A protein surface that mixes oily and charged side chains poses a chemical problem: a binder must cover the oily ones without burying a charge that has no partner. Here that surface belongs to a bacterial DUF536 domain-containing protein. All structures and binding effects below are predictions, not laboratory findings.

Target: MQPQETFTIKELSELFKMSRQAISKHIQKVDSSMIAKNERGYKVVLRSGVLQLARNLGNQMLLDRLHAYEQDTDKNVNIPSKNVVTNKLLDQLREENEFLREQLALREQNNSHIQKLLDQQQQLTLQA

Starting binder, a helical miniprotein: SPDEEVKKEIEKLIAEARALNGGGYFEEYLKEVKENAEKMSPSFILSLIAGKLRQMKLIKRLVS

Co-folded model of the target and the binder:
């Protein structure tokens, strides 16, 4: 029996750069035959379901990157296809980075504060 | 120092990403990160690189 790749909600959150709650909501629109449960009873999505999710979300960047992976290995894809994927990928990455920058700015300030406290603890530990 | 440890981790993750897809779209992403590096802290840059590497690993699993 062929093992099928499955993806957890957390993994899909990391793949699509979306919250777990958003992923869970959109998974409801995926064909139930593409959803399963793993050994621990957690919901998982089959490879086909991940592709359907990408299509449903209109995540053209991810779909284009999947096409770019295939084209790089074959190296027989015409130039408009590769150029379009590269340009769209760069634009989408810039937008995603800008959004993530803003979302992480508050956590970065918090992390900086925590890092200073950890440095203080490390100095005290060296005294011991 | 904390900045040195963060920079060390960043270089480790960059090397790992290059081993996964050297000369491909990771280099385009890394170029964008470098062009904006003066606007970003080292810990934010680490988060960007780590997230990209994790995404690349997931894409590889999806297409293989």
């Amino acid at each position: 029996m062929q093992p099928q790749e499955t993806f957890t909600i957390k993994e899909l959150s990391e793949l699509f750069k979306m919250s777990r709650q958003a992923i869970s909501k959109h998974i409801q629109k995926v064909d139930s035959s593409m959803i399963a449960k793993n050994e621990r009873g957690y919901k998982v999505v089959l490879r086909s379901g991940v592709l359907q999710l990408a299509r449903n979300l209109g995540n053209q960047m991810l779909l284009d990157r999947l096409h770019a992976y295939e084209q790089d290995t074959d190296k027989n894809v015409n130039i408009p296809s590769k150029n379009v994927v590269t340009n769209k990928l760069l634009d989408q990455l810039r937008e995603e980075n800008e959004f993530l920058r803003e979302q992480l700015a508050l956590r970065e300030q918090n992390n900086s504060h925590i890092q200073k406290l950890l440095d203080q603890q490390q100095q005290l530990t060296l005294q011991a | 120092s904390p900045d040195e440890e963060v920079k060390k981790e960043i270089e480790k993750l960059i090397a790992e990403a290059r081993a996964l897809n050297g000369g491909g779209y990771f280099e385009e992403y890394l170029k964008e990160v470098k062009e904006n590096a003066e606007k970003m802290s080292p810990s934010f840059i680490l988060s960007l690189i780590a997230g990209k590497l994790r995404q690349m690993k997931l894409i590889k699993r999806l297409v293989s």

Each variant is compared with the template, the best design so far. Swaps are always in the binder, and the residues they touch are the target's.

Problem: Briefly, Glu28Phe, Ser41Arg, Phe44Lys, Arg61His and predicted binding? Arg61 forms salt bridges with target Glu5 and Glu11, Phe44 touches Leu104, and the others lack steady contacts.

Solution: Greatly impaired, with no reliable docking. Histidine, shorter and mostly neutral, probably cannot sustain both bridges.

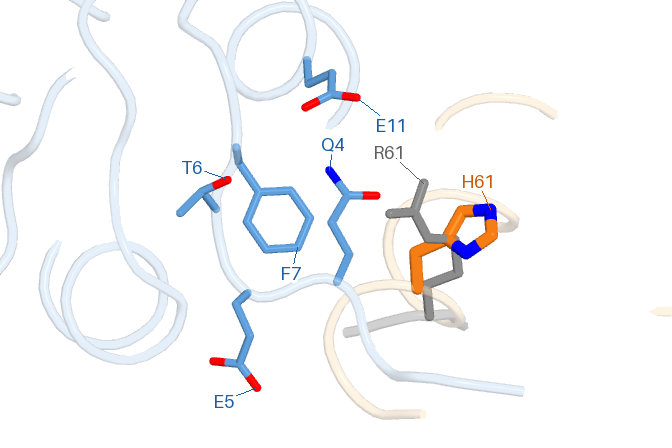
Arg61His near target Glu5, Phe7 and Glu11, with the old side chain gray, the new orange and the target blue. Each close-up shows one of several predicted models, with close polar atoms joined by dashes; the text follows the consensus of the predictions, so the two can differ.

Problem: Would Glu28Asp, Tyr29Leu, Glu32Arg and Leu58Ala make the modelled complex more or less stable? Only Leu58 has steady contacts, with target Phe7, Glu11, Glu14 and Leu15.

Solution: Far less stable, and the placement is uncertain. Alanine likely leaves this patch uncovered.

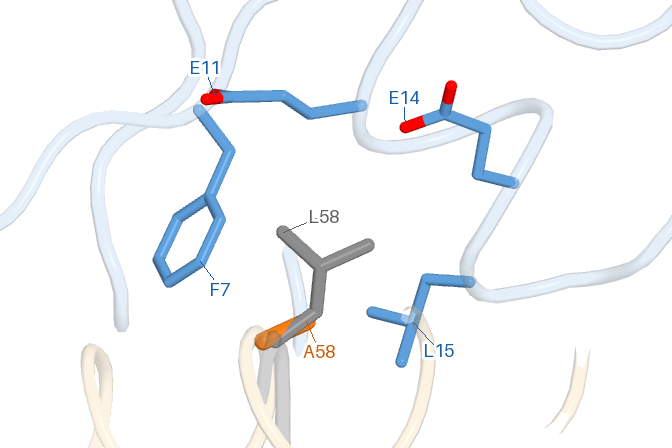
Leu58Ala near target Phe7, Glu11, Glu14 and Leu15.

Problem: Does Glu28Ile, Phe44Trp, Leu62Phe outperform the template? Glu28 is free, Phe44 touches target Leu104, and binder Leu62 nestles among Phe7, Arg47, Val50 and Leu66.

Solution: Yes, it is predicted to bind better and becomes the template. The binder shifts, Trp44 meets Asn97, and Ile28 stays free. Phe62 keeps the old contacts and adds Leu51. Its ring may fill the pocket better, though no swap is tested alone.

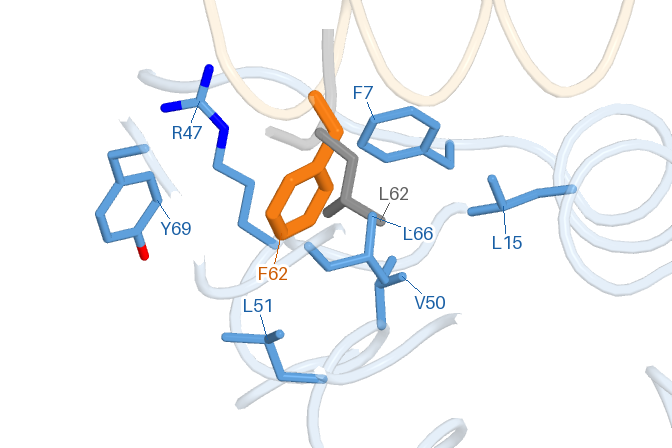
Leu62Phe among target Phe7, Arg47, Val50, Leu51 and Leu66.

Problem: What do Asn21Tyr, Phe26Tyr, Glu32Arg and Leu48Thr do to computed binding? Only Leu48 has a steady partner, target Asn97.

Solution: They impair it severely, leaving no dependable arrangement. The contacts do not explain so large a loss.

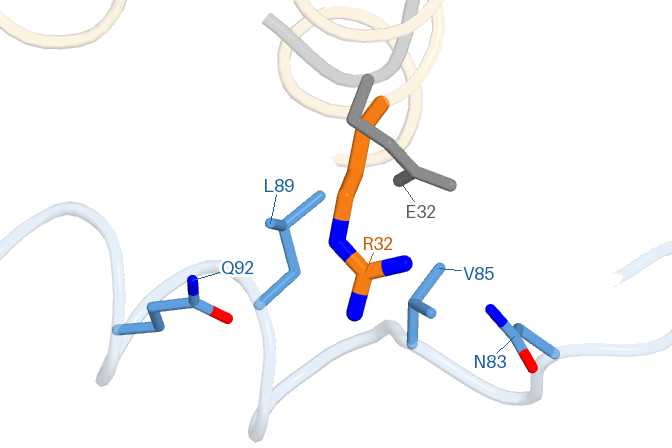
Glu32Arg near target Val85, Leu89 and Gln92.

Problem: With Asn21Ser, Tyr29Trp and Leu58His, is the predicted complex more or less stable? Asn21 is free, Tyr29 touches target Leu93, and Leu58 covers Glu11, Glu14 and Leu15.

Solution: Much less stable, with no trustworthy fit. A polar ring may be a poor cover for Leu15.

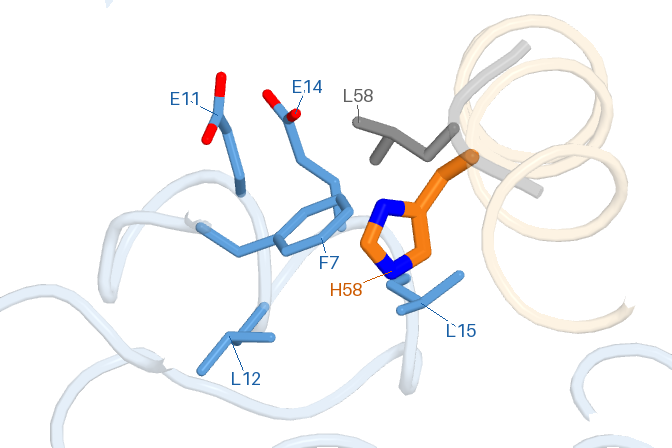
Leu58His near target Glu11, Glu14 and Leu15.

Problem: Does Glu11Lys, Glu32Lys, Leu58Lys, Arg61Lys beat the template? Binder Glu11 and Glu32 are free, while Leu58 and Arg61 flank the target's own Glu11.

Solution: No, predicted binding is far worse and the docking is unresolved. Positive charge alone seems insufficient: lysine lacks both leucine's oily branch and arginine's broad hydrogen-bonding tip.

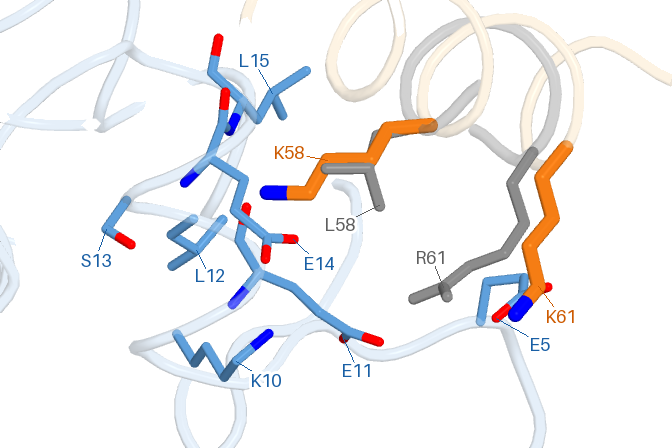
Leu58Lys and Arg61Lys near target Glu5, Glu11, Glu14 and Leu15.

Problem: Briefly, Asn21Phe, Tyr25Trp, Leu48Asn, Arg54Val and modelled binding? Asn21 is free, Tyr25 lies against target Arg65, Leu48 touches Asn97, and Arg54 grazes Glu14.

Solution: Badly impaired, with no clear placement. Valine may forfeit a useful attraction to Glu14.

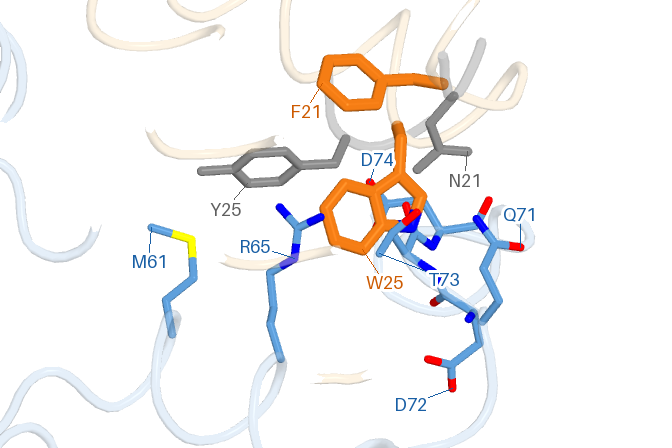
Tyr25Trp and Asn21Phe near target Met61, Arg65 and Asp72.

Problem: Would Met40Ile, Leu58Phe and Arg61Gln steady or loosen the predicted complex? Met40 is free, Leu58 covers target Leu15, and Arg61 bridges Glu5 and Glu11.

Solution: Loosen it greatly, and no convincing structure emerges. Glutamine cannot form salt bridges, and position 58 may need leucine's shape as well as its oiliness.

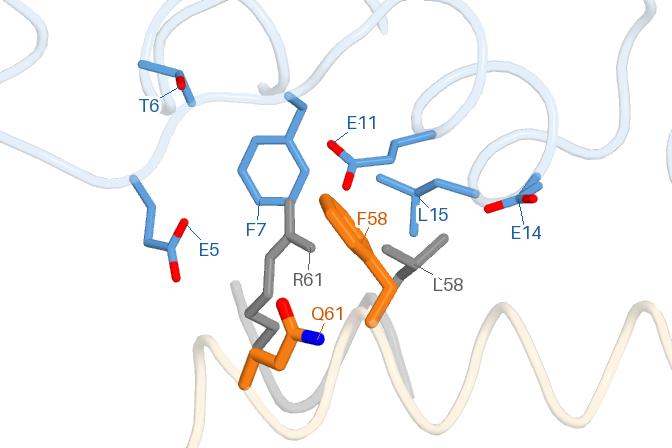
Arg61Gln and Leu58Phe near target Glu5, Phe7, Glu11 and Leu15.

Problem: Does Asn36Val, Leu48Tyr, Gly51Asp, Arg54Gln outdo the template? Asn36 brushes target Leu90, Leu48 touches Asn97, Gly51 hydrogen-bonds through its backbone to Lys17, and Arg54 grazes Glu14.

Solution: No, it falls far short in predicted binding, without a settled position. Adding an acid and removing a base may be costly near so many glutamates.

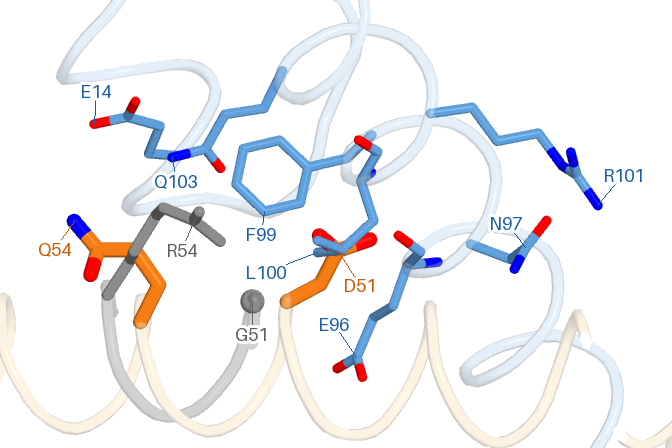
Arg54Gln and Gly51Asp near target Glu14, Glu96 and Asn97.

Problem: How do Tyr29Arg, Trp44His, Ser47Trp and Arg54His affect expected binding? Tyr29 touches target Leu93, Trp44 touches Asn97, Ser47 skims Leu100 and Leu104, and Arg54 skims Glu14.

Solution: They weaken it sharply, and the fit is doubtful. These modest contacts single out no cause.

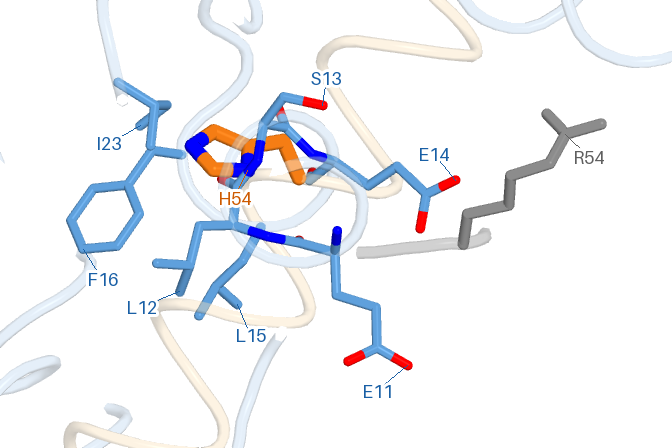
Arg54His near target Glu11, Glu14 and Leu15.

Problem: Is the modelled complex more or less stable with Lys52Glu, Gln55Asn and Phe62Tyr? Lys52 sits near the like charge of target Lys17, Gln55 hydrogen-bonds to the Leu15 backbone, and Phe62 fills its pocket.

Solution: Far less stable, with no credible docking. Asparagine may be too short, and tyrosine's hydroxyl may be unwelcome among oily residues.

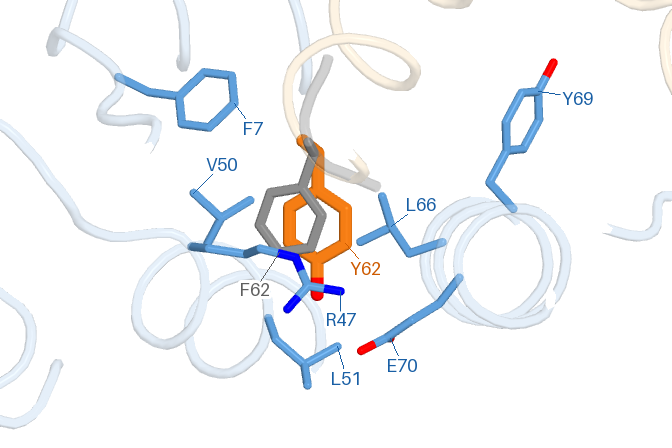
Phe62Tyr among target Phe7, Val50, Leu51 and Leu66.

Problem: Does Arg54Lys, Arg61Leu, Val63Tyr outperform the template? Arg54 grazes target Glu14, Arg61 bridges Glu5 and Glu11, and Val63 brushes Arg65, Leu66 and Tyr69.

Solution: No, it is predicted to bind much worse. The binder moves: Lys54 bridges Glu14, Tyr63 meets Ala68 and Tyr69, and Tyr25 and Trp44 gain Leu89 and Leu104. Leu61 makes only a backbone hydrogen bond to Gln4, so the gains apparently cannot repay arginine's lost bridges.

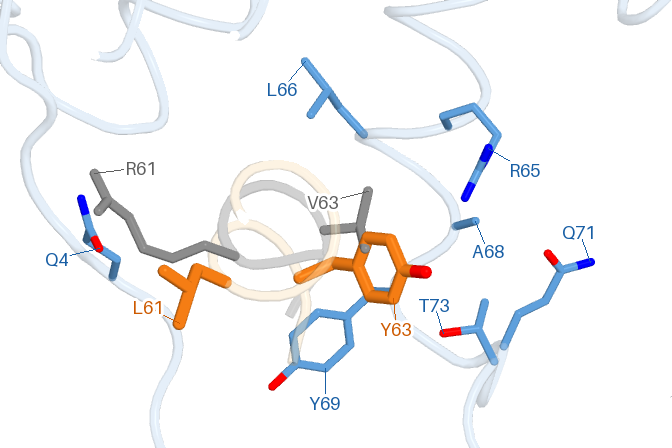
Val63Tyr and Arg61Leu near target Gln4, Ala68 and Tyr69.

Problem: Briefly, Gly51Pro, Lys52Leu, Ile59Ser, Phe62Val and computed binding? Gly51 and Lys52 adjoin target Lys17, Ile59 rests on target Leu62, Arg65 and Leu66, and Phe62 fills its pocket.

Solution: Heavily impaired, with no secure placement. Proline probably disrupts the helix, while serine and valine offer less oily surface.

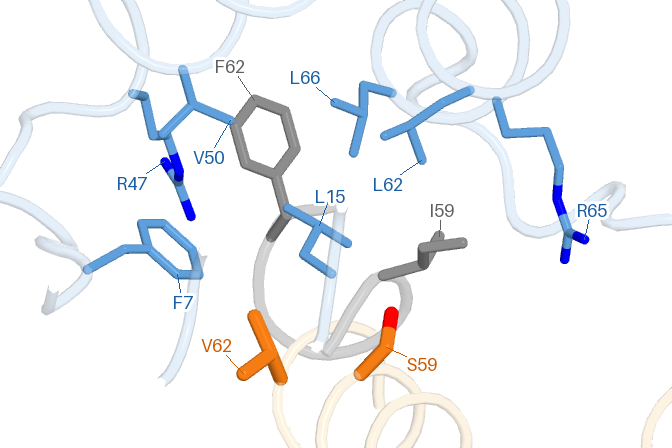
Phe62Val and Ile59Ser near target Phe7, Val50, Leu62 and Leu66.

Problem: Would Lys7Glu, Glu32Thr, Trp44Tyr and Gly51Ser raise or lower predicted stability? Lys7 and Glu32 are free, Trp44 touches target Asn97, and the Gly51 backbone bonds to Lys17.

Solution: Raise it, so this becomes the template. The binder resettles, with Thr32 on Glu96 and Phe99, and Tyr44 on Gln103, Leu106 and Arg107. Ser51 adds a hydrogen bond to Lys17, while Glu7 stays free. Ile28 and Tyr29 now reach Glu95, and Tyr29 also Phe99. Removing the acid at 32 may ease the approach to this acidic helix, though the credit cannot be divided.

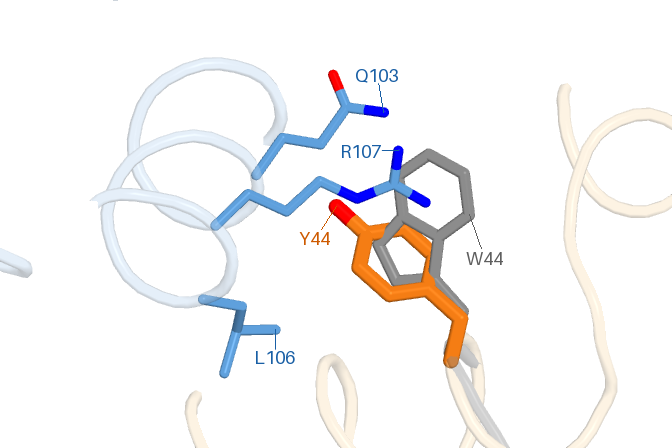
Trp44Tyr near target Gln103, Leu106 and Arg107.

Problem: Does Tyr29Phe, Arg61Gln, Phe62Met, Val63Ser surpass the template? Tyr29 hydrogen-bonds to target Glu102, Arg61 bridges Glu5 and Glu11, Phe62 fills its pocket, and Val63 touches Tyr69.

Solution: No, predicted binding drops steeply and the arrangement is uncertain. Losing arginine's charge, tyrosine's hydroxyl or the ring at 62 could each contribute.

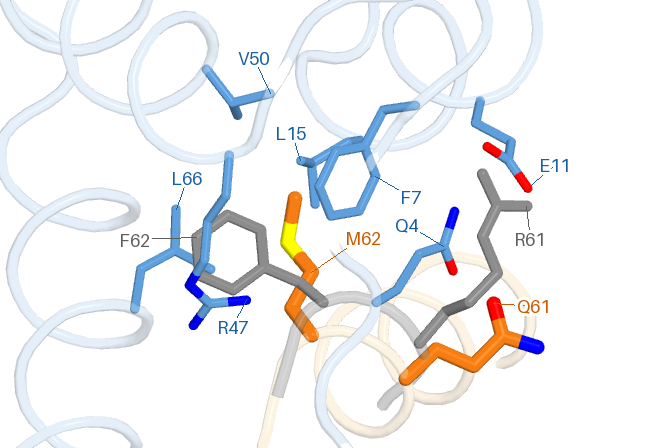
Phe62Met and Arg61Gln near target Phe7, Glu11, Val50 and Leu66.

Problem: What do Tyr29Phe, Ser47Gly, Ser51Tyr and Gln55Met do to modelled binding? Ser47 skims target Leu106, while Tyr29 hydrogen-bonds to Glu102, Ser51 to Lys17, and Gln55 to Glu98 and the Leu15 backbone.

Solution: They damage it greatly, leaving no reliable fit. Phenylalanine and methionine cannot donate those bonds, and tyrosine may crowd position 51.

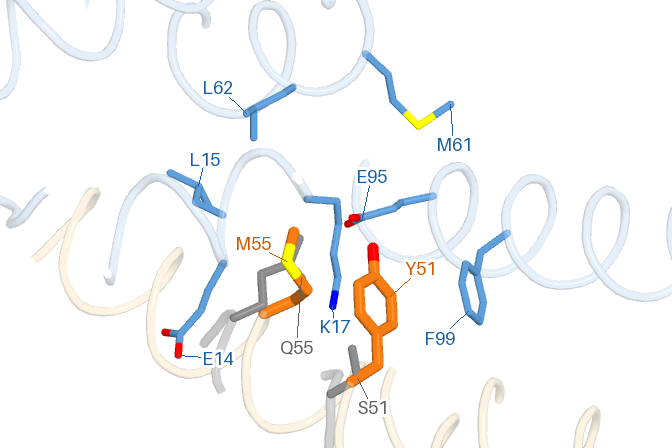
Gln55Met and Ser51Tyr near target Leu15, Lys17 and Glu95.

Problem: With Leu20Ile, Asn21Asp, Gly23Tyr and Ala50Lys, is the predicted complex more or less stable? None of the old residues touches the target steadily.

Solution: More stable, and it becomes the template. Of the new residues only Tyr23 makes contact, hydrogen-bonding to Asp72. Tyr25 gains Asp91 and Arg54 bridges Glu11. Tyr44 trades packing for a hydrogen bond with Gln103, while Tyr29 and Leu48 lose packing on Glu102 and Leu106, respectively. The added polar links may explain the gain.

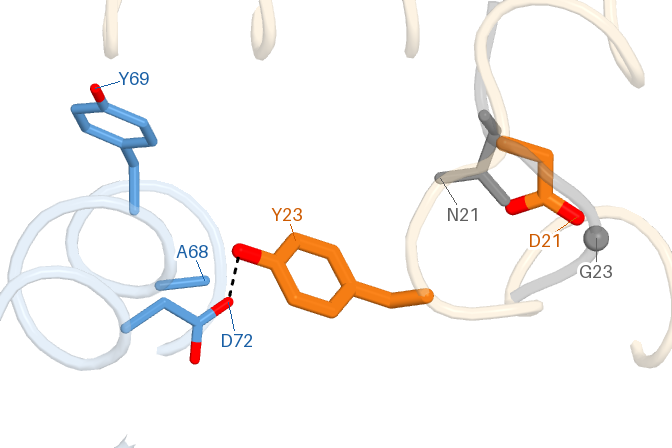
Gly23Tyr and Asn21Asp near target Ala68, Tyr69 and Asp72.

That variant is the best overall, predicted to bind far better than the start through a confidently modelled interface.

Its sequence: SPDEEVEKEIEKLIAEARAIDGYGYFEIYLKTVKENAEKMSPSYILSLIKSKLRQMKLIKRFVS

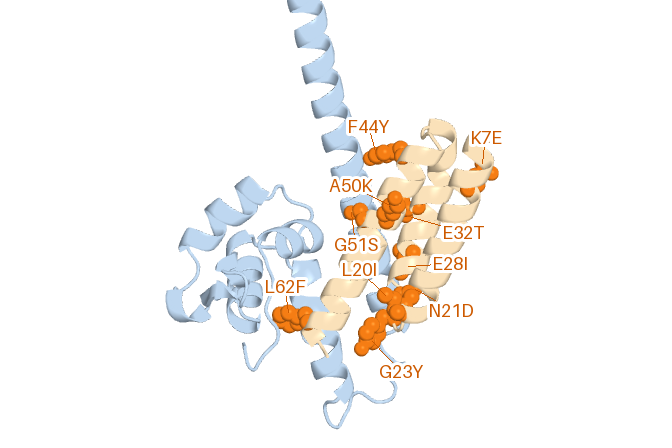
The final complex, target pale blue and binder pale orange, with side chains that differ from the start as orange spheres.

Since the swaps come in groups, lessons about single positions are inferences. The predictions favor an oily core on the binder's third helix: Leu58 and Ile59 over target Leu15, and Phe62 among Phe7, Val50, Leu51 and Leu66. Around it they favor Arg61 and Arg54 facing target Glu5, Glu11 and Glu14, Gln55 bonding to the Leu15 backbone, and a small residue at 51.

Binder Ile28, Tyr29, Thr32 and Leu48 extend the interface over the target helix bearing Glu95 and Phe99, and binder Tyr23, Tyr29 and Tyr44 offer hydrogen bonds to Asp72, Glu102 and Gln103. The predictions disfavor replacing Leu58 or either arginine, altering Gln55, adding bulk at 51, and putting a small, flexible or hydroxyl-bearing side chain at 62.